Mutating an antibody Fv against a Bacteroidota histidine kinase

A helical methionine stood out on the target, a histidine kinase from Bacteroidota (possibly a single domain of it): loops from both chains of the starting antibody converged on it. All structures and binding outcomes described here were computed, not measured.

Target: MDYKEYRKFAHDVKNHLTGASLQVQVLSMLLGEEQKDRIAQVADEIQKAGDKIADFQQKVKAAQQSSEDSKK

Starting Fv: VH: EVQLVESGGGLVKPGGSLRLSCAASGFTRGISSMHWVRQAPGKGLEWVSSINDYNGNIYYADSVKGRFTISRDNSGNSLFLQMNSLRVEDTAVYYCARIAFLEGDELNVNPPLNWGQGTLVTVSS VL: QSVLTQTPSASGTPGQRVTISCSGSRSYILFNILYWFQQFPGAAPQLLIYRSDIRHSGVPARFSGSKSDTSASLAISGLRSEDEAHYYCAAFKIIRGSLVFGGGTKVTVL

Co-folded model of the target and the binder:
Amino acid sequence: MDYKEYRKFAHDVKNHLTGASLQVQVLSMLLGEEQKDRIAQVADEIQKAGDKIADFQQKVKAAQQSSEDSKK
Amino acid sequence: EVQLVESGGGLVKPGGSLRLSCAASGFTRGISSMHWVRQAPGKGLEWVSSINDYNGNIYYADSVKGRFTISRDNSGNSLFLQMNSLRVEDTAVYYCARIAFLEGDELNVNPPLNWGQGTLVTVSS
Amino acid sequence: QSVLTQTPSASGTPGQRVTISCSGSRSYILFNILYWFQQFPGAAPQLLIYRSDIRHSGVPARFSGSKSDTSASLAISGLRSEDEAHYYCAAFKIIRGSLVFGGGTKVTVL
Repeated sequence: MDYKEYRKFAHDVKNHLTGASLQVQVLSMLLGEEQKDRIAQVADEIQKAGDKIADFQQKVKAAQQSSEDSKK
Repeated sequence: EVQLVESGGGLVKPGGSLRLSCAASGFTRGISSMHWVRQAPGKGLEWVSSINDYNGNIYYADSVKGRFTISRDNSGNSLFLQMNSLRVEDTAVYYCARIAFLEGDELNVNPPLNWGQGTLVTVSS
Repeated sequence: QSVLTQTPSASGTPGQRVTISCSGSRSYILFNILYWFQQFPGAAPQLLIYRSDIRHSGVPARFSGSKSDTSASLAISGLRSEDEAHYYCAAFKIIRGSLVFGGGTKVTVL
């Protein structure tokens, strides 16, 4: 898988996570204070998943740059 | 065709009070947040306060807590801002804004934001 | 001090492409709805872009939005004199109930 294909995959996954975050936020506007902690936990897990994709994308980008520099 | 019309601005001395209104129309009742946003002359936009139209949760910027009170009427068609203990730094155009997450029974996954035209508040001796 | 940072100004000649940016943490940029507003002198702000890249009804195609993890961008291609205005990014932070605005970017057409 080249970096362009991975970049598109990571973008699509992050868009789905953003959509899920929006849905969770809309649900939080419907729910009372007693559900607030559960909603916050779900939002936190979505952010952690997004952070893992973003961090791994940075590692793949660094590996791609090192490969290109070696070929010079 | 959402319309938001602010009124109640004017000239007031420091320490005085004003009550702003925002009449809202052109939408199906649902789940939204209604906001007051202000802009001092020559400055950027500053969020002031908001209310969740469904559950009634209310939020304030630190700069206005204890002095300003946001409210709405029972119909949800009008938003109010009671401003007490006004200071010169409260001088601004005050805008009403609406973010709608549910229009009637349709979820809006891409909620637009609507602005009113603004009403000027001048706090001066 | 702003959680959303915009460059204060940008300029171009008619026909050029101008890009303005809005930077912040992932919690503001990646996981929230981002808006772009256009404000002409003496007028109320108007919605230009929402959810980072969706043009509002009636907005010309020469306006486009994009984002990365920590930055959102508004691009104006084919710059026209009527594009001279202030442009603001904003995010709605539901758990705080608040809109967070960038400081604004003045676009000047030379």

HC and LC mark the antibody's heavy and light chains, each numbered sequentially rather than by an antibody scheme.

1. HC Phe101→Met + LC Arg51→Asn replaced a CDR-H3 ring lying against target Val26 and Met29, and a CDR-L2 arginine that grazed target Gly19 and Leu22. Predicted affinity decreased. The variant could not be placed reliably; losing the ring from a hydrophobic patch may have mattered, but either mutation could have been responsible.

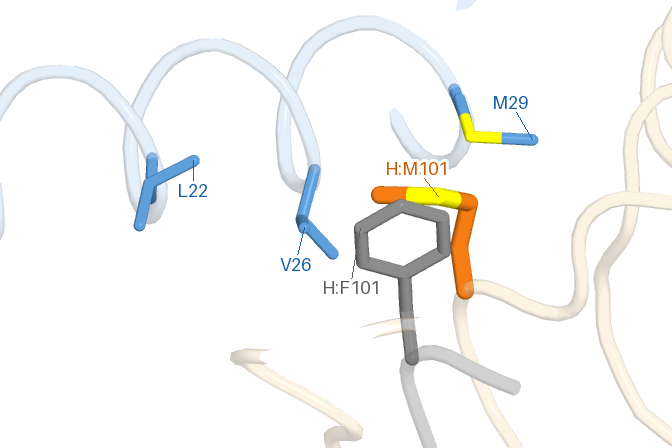
HC Phe101→Met beside target Leu22, Val26 and Met29, with the old side chain gray, the new one orange and target residues blue. Only one of the repeated predictions is pictured each time, with dashes for its possible hydrogen bonds; only those that persist from model to model count as bonds in the text.

2. LC Phe31→Met + LC Ile94→Leu altered a CDR-L1 contact with target Gln47 and Gly50 and a CDR-L3 contact with target Gln25 and Met29. The pair was computed to be unfavorable. No dependable pose emerged, and since both replacements were hydrophobic, shape was perhaps the difficulty.

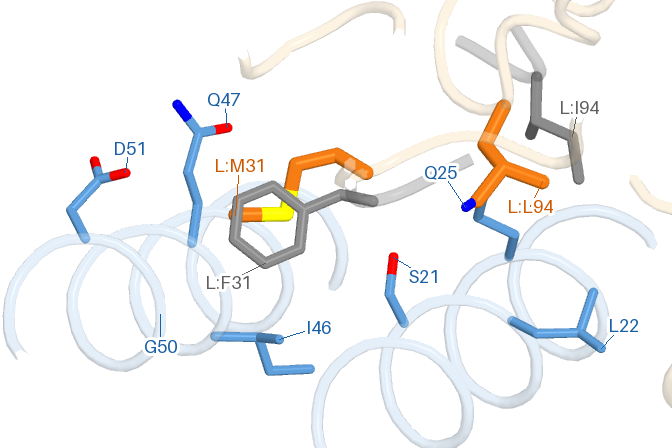
LC Phe31→Met + LC Ile94→Leu, overlaid on the parent's pose, near target Gln25, Gln47 and Gly50.

3. LC Phe31→Tyr added a hydroxyl to the ring resting on target Gln47 and Gly50. Predicted affinity increased greatly, and this variant became the parent. The tyrosine packed against target Thr18, Gln47 and Asp51, hydrogen-bonding to the backbone of the last two and to the Asp51 side chain. Its own backbone bonded to target Gln25, and LC Leu30 settled against target Thr18. The hydroxyl probably anchored the ring on this polar surface.

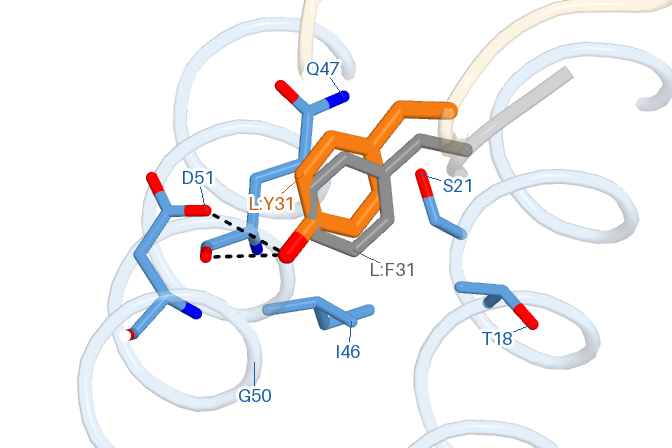
LC Phe31→Tyr among target Thr18, Gln47, Gly50 and Asp51.

4. HC Asn55→Val + HC Val109→Leu changed a CDR-H2 asparagine, now hydrogen-bonded to the backbone of target Leu31, and a CDR-H3 valine touching target Leu22. The variant was expected to be a much weaker binder. Its placement was uncertain, but a valine side chain cannot supply the amide's hydrogen bond, a plausible cost.

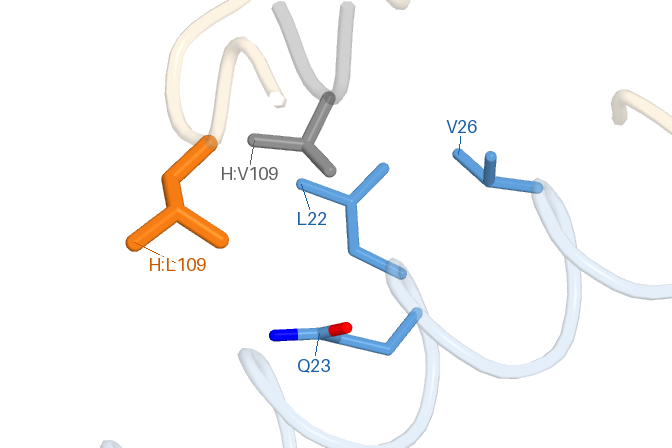
HC Val109→Leu near target Leu22, Gln23 and Val26.

5. In HC Asn57→Arg + HC Leu102→Ser + LC Leu34→Val, the CDR-H2 asparagine had only brushed target Leu31 and Glu33, and neither leucine had touched the target consistently. The modelled interface improved, and all three mutations were carried forward. The arginine formed a salt bridge with target Glu33, bonded to the target Leu31 backbone and lay against target Lys36 despite their like charges. LC Tyr31 also reached target Gly50. The serine and valine made no lasting contacts, so the arginine's reach and charge were the likeliest explanation, though it was not tested alone.

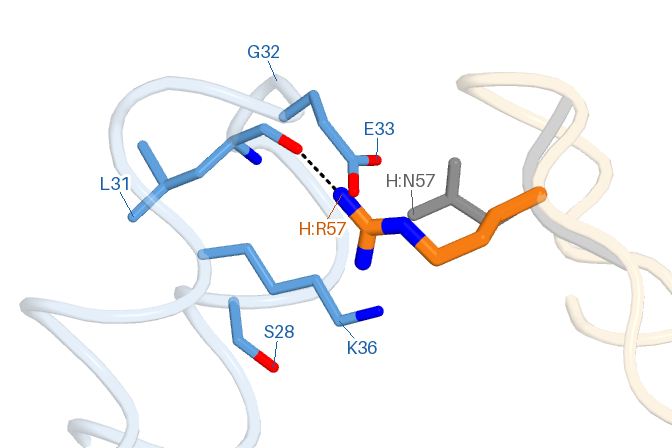
HC Asn57→Arg with target Leu31, Glu33 and Lys36.

6. LC Leu30→Ala + LC Ile95→Leu shortened a CDR-L1 side chain covering target Lys14 and Thr18 and reshaped a CDR-L3 contact with target Gln25 and Ala40. Predicted affinity decreased sharply. With no trustworthy pose, poorer packing at either position was only a guess.

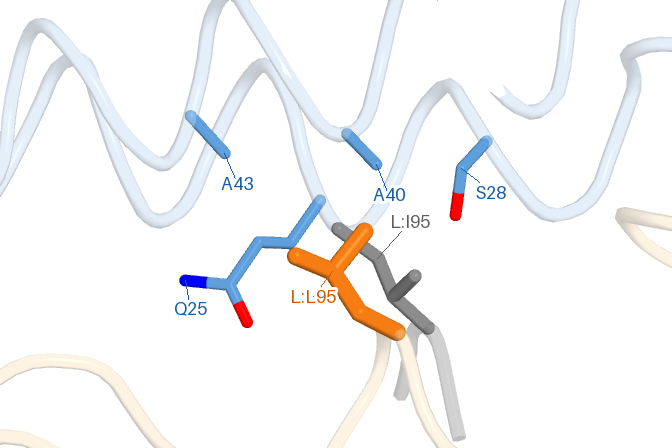
LC Ile95→Leu, overlaid on the parent's pose, near target Gln25, Ala40 and Ala43.

7. HC Asp105→Gly + LC Leu30→Ala combined the same truncation beside target Lys14 and Thr18 with removal of a CDR-H3 aspartate that had no stable target contact. This was computed to be strongly unfavorable. The binding mode was unresolved. Suspicion fell on the shared alanine, although glycine could also have loosened CDR-H3.

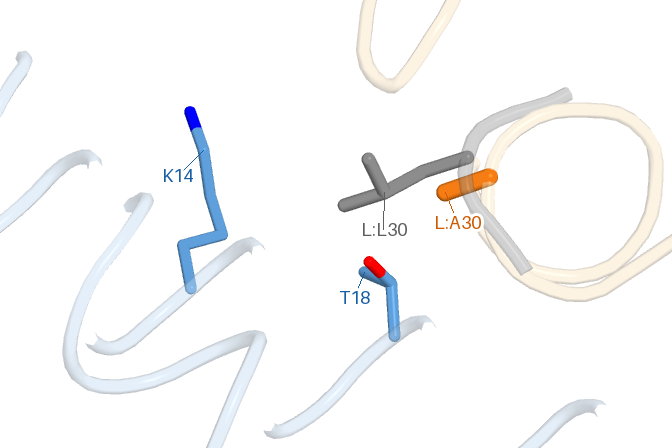
LC Leu30→Ala, overlaid on the parent's pose, beside target Lys14 and Thr18.

8. HC Phe101→Ile exchanged the ring on target Val26 and Met29 for a branched aliphatic group. The modelled interface deteriorated severely. No convincing pose was found, but this single mutation showed that hydrophobicity alone was insufficient. The patch probably preferred a broad aromatic face, consistent with variant 1.

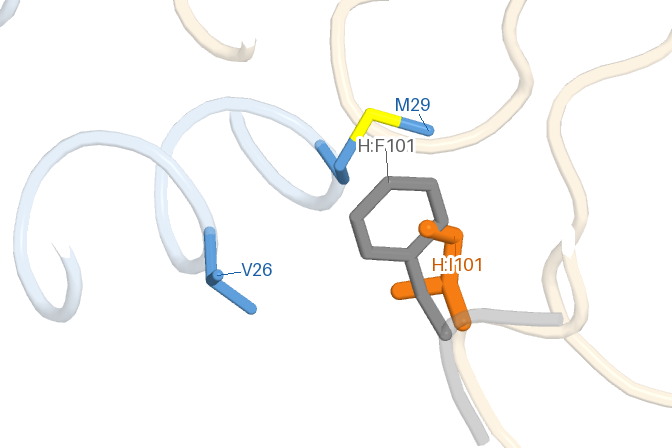
HC Phe101→Ile, overlaid on the parent's pose, beside target Val26 and Met29.

9. HC Leu107→Tyr + LC Tyr31→Thr enlarged a CDR-H3 residue touching target Val26 and shrank the tyrosine spanning target Thr18, Gln47, Gly50 and Asp51. A far weaker binder was expected. The new contacts could not be assigned. Threonine kept a hydroxyl but presumably lacked the reach, and crowding at HC position 107 was also possible.

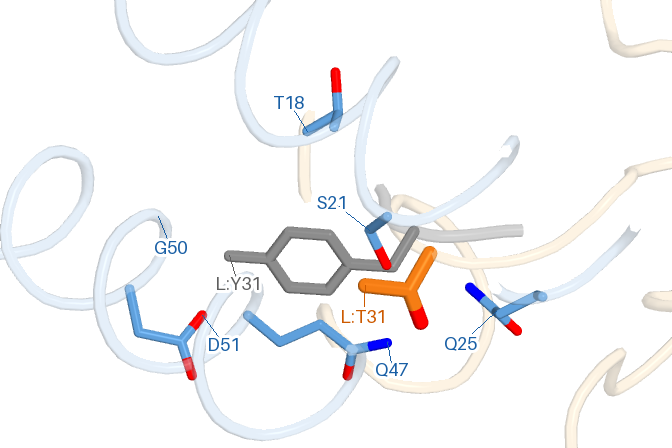
LC Tyr31→Thr, overlaid on the parent's pose, among target Thr18, Gln47 and Asp51.

10. HC Tyr54→Lys + HC Val109→Leu + LC Leu30→Ala changed a CDR-H2 ring on target Leu30, a valine now just skimming target Leu22 and Gln23, and the leucine over target Lys14 and Thr18. Predicted affinity decreased. The lysine still contacted target Leu30 and the new leucine met target Gln23 and Val26. The alanine, however, hardly reached target Thr18, and LC Tyr31 lost touch with target Gly50, suggesting that CDR-L1 sat less snugly.

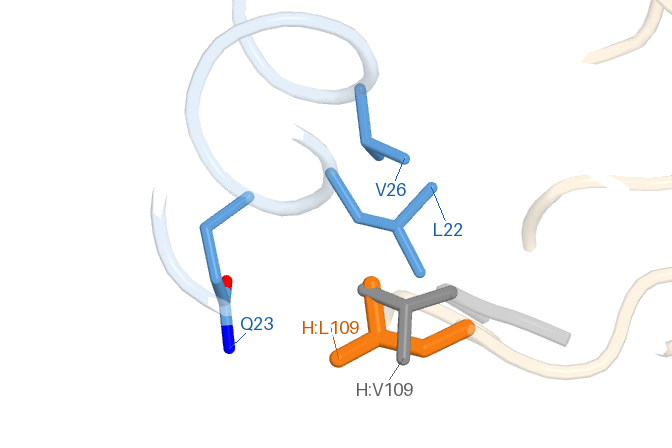
HC Val109→Leu alongside target Leu22, Gln23 and Val26.

11. LC Arg26→Leu + LC Ile94→Gly replaced a CDR-L1 arginine that salt-bridged target Asp51 and Asp55 while resting on Ala54, and the isoleucine against target Gln25 and Met29. The modelled interface deteriorated greatly. No pose was credible, but leucine cannot form salt bridges and glycine has no side chain to pack, so both may have contributed.

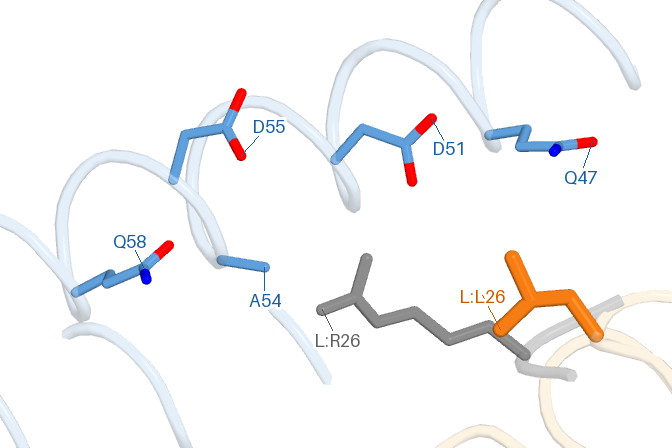
LC Arg26→Leu near target Asp51, Ala54 and Asp55.

12. HC Val109→Tyr + LC Tyr31→Phe + LC Ile95→Phe enlarged the valine near target Leu22 and Gln23, removed the hydroxyl by target Gln47 and Asp51, and enlarged the isoleucine on target Gln25 and Ala40. The combination was computed to be highly unfavorable. Its geometry remained uncertain. Undoing variant 3 probably hurt, and the added rings may have been too bulky.

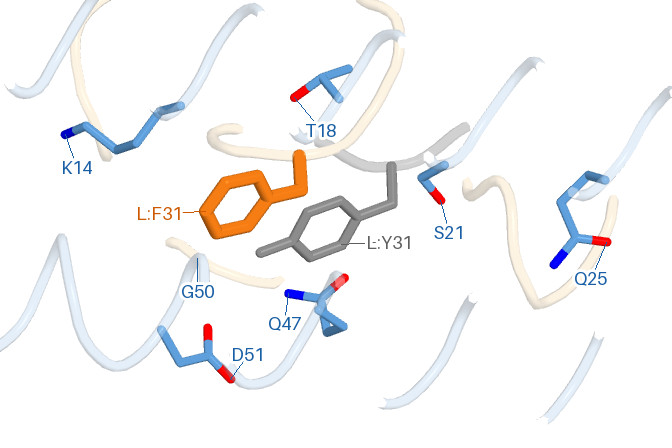
LC Tyr31→Phe among target Thr18, Gln47, Gly50 and Asp51.

13. HC Tyr54→Lys + HC Val109→Leu revisited the ring on target Leu30 and the valine skimming target Leu22 and Gln23. Predicted affinity increased, making this the parent. The lysine kept the target Leu30 contact, the leucine packed against target Gln23, and HC Asn55 gained a bond to the target Ser28 backbone, although HC Leu107 left target Val26. Leucine's extra length may have helped, but the two mutations were not separated. Variant 10 differed only by LC Leu30→Ala, which identified that truncation as costly.

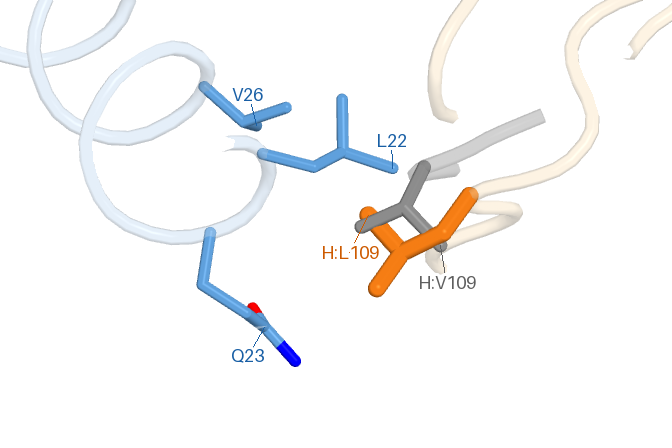
HC Val109→Leu with target Leu22, Gln23 and Val26.

14. HC Ile31→Phe + LC Asn32→Gln + LC Ile94→His enlarged a CDR-H1 residue on target Met29 and Leu30, an asparagine grazing target Gln25, and the isoleucine on target Gln25 and Met29. The variant was expected to be a weaker binder. Phenylalanine and histidine retained the old contacts, histidine added target Val26, glutamine bonded to target Gln25, and LC Phe92 met target Met29. Meanwhile HC Asn52, Asn55 and Arg57 lost contacts with target Met29, Ser28 and Lys36, respectively. The added bulk may have displaced CDR-H2.

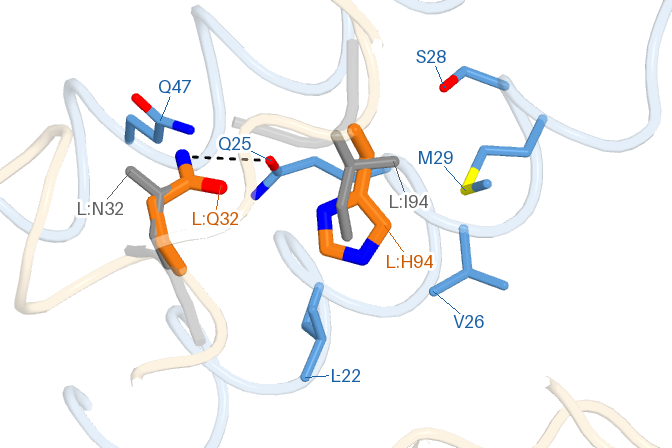
LC Asn32→Gln + LC Ile94→His near target Gln25, Val26 and Met29.

15. LC Arg26→Asn put a short, neutral amide in place of the arginine bridging target Asp51 and Asp55. The modelled interface deteriorated. Asparagine hydrogen-bonded to target Asp51, but the salt bridges disappeared, as did the contacts of LC Tyr31 with that aspartate. The acidic pair apparently called for length and positive charge.

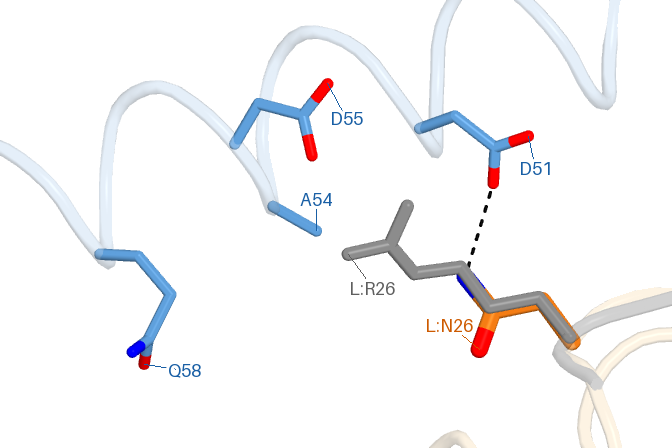
LC Arg26→Asn beside target Asp51, Ala54, Asp55 and Gln58.

Variant 13 was the best overall, carrying HC Tyr54→Lys + HC Asn57→Arg + HC Leu102→Ser + HC Val109→Leu + LC Phe31→Tyr + LC Leu34→Val. Its predicted affinity was far above that of the starting Fv, and its interface was modelled with moderate confidence.

Final Fv: VH: EVQLVESGGGLVKPGGSLRLSCAASGFTRGISSMHWVRQAPGKGLEWVSSINDKNGRIYYADSVKGRFTISRDNSGNSLFLQMNSLRVEDTAVYYCARIAFSEGDELNLNPPLNWGQGTLVTVSS VL: QSVLTQTPSASGTPGQRVTISCSGSRSYILYNIVYWFQQFPGAAPQLLIYRSDIRHSGVPARFSGSKSDTSASLAISGLRSEDEAHYYCAAFKIIRGSLVFGGGTKVTVL

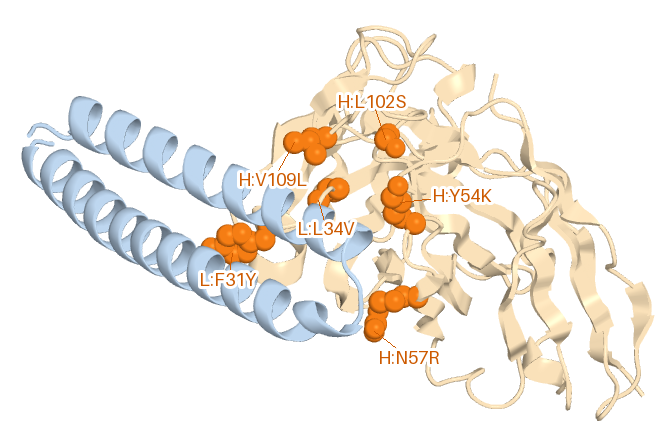
The final complex, with the target pale blue, the antibody pale orange and the mutated side chains as orange spheres.

The predictions favored a binder anchored through CDR-L1: tyrosine at LC 31 to pack and hydrogen-bond at target Gln47 and Asp51, arginine at LC 26 for target Asp51 and Asp55, and leucine at LC 30 over target Thr18. On the hydrophobic patch around target Val26 and Met29, they favored an aromatic ring at HC 101. With less certainty, since these changed only in combinations, they preferred arginine at HC 57 for target Glu33, a backbone-binding amide at HC 55, lysine at HC 54 together with leucine at HC 109, and isoleucines at HC 31, LC 94 and LC 95. They argued against trimming the CDR-L1 anchors, neutralizing the charge opposite the aspartates, or crowding several larger side chains around target Gln25 and Met29.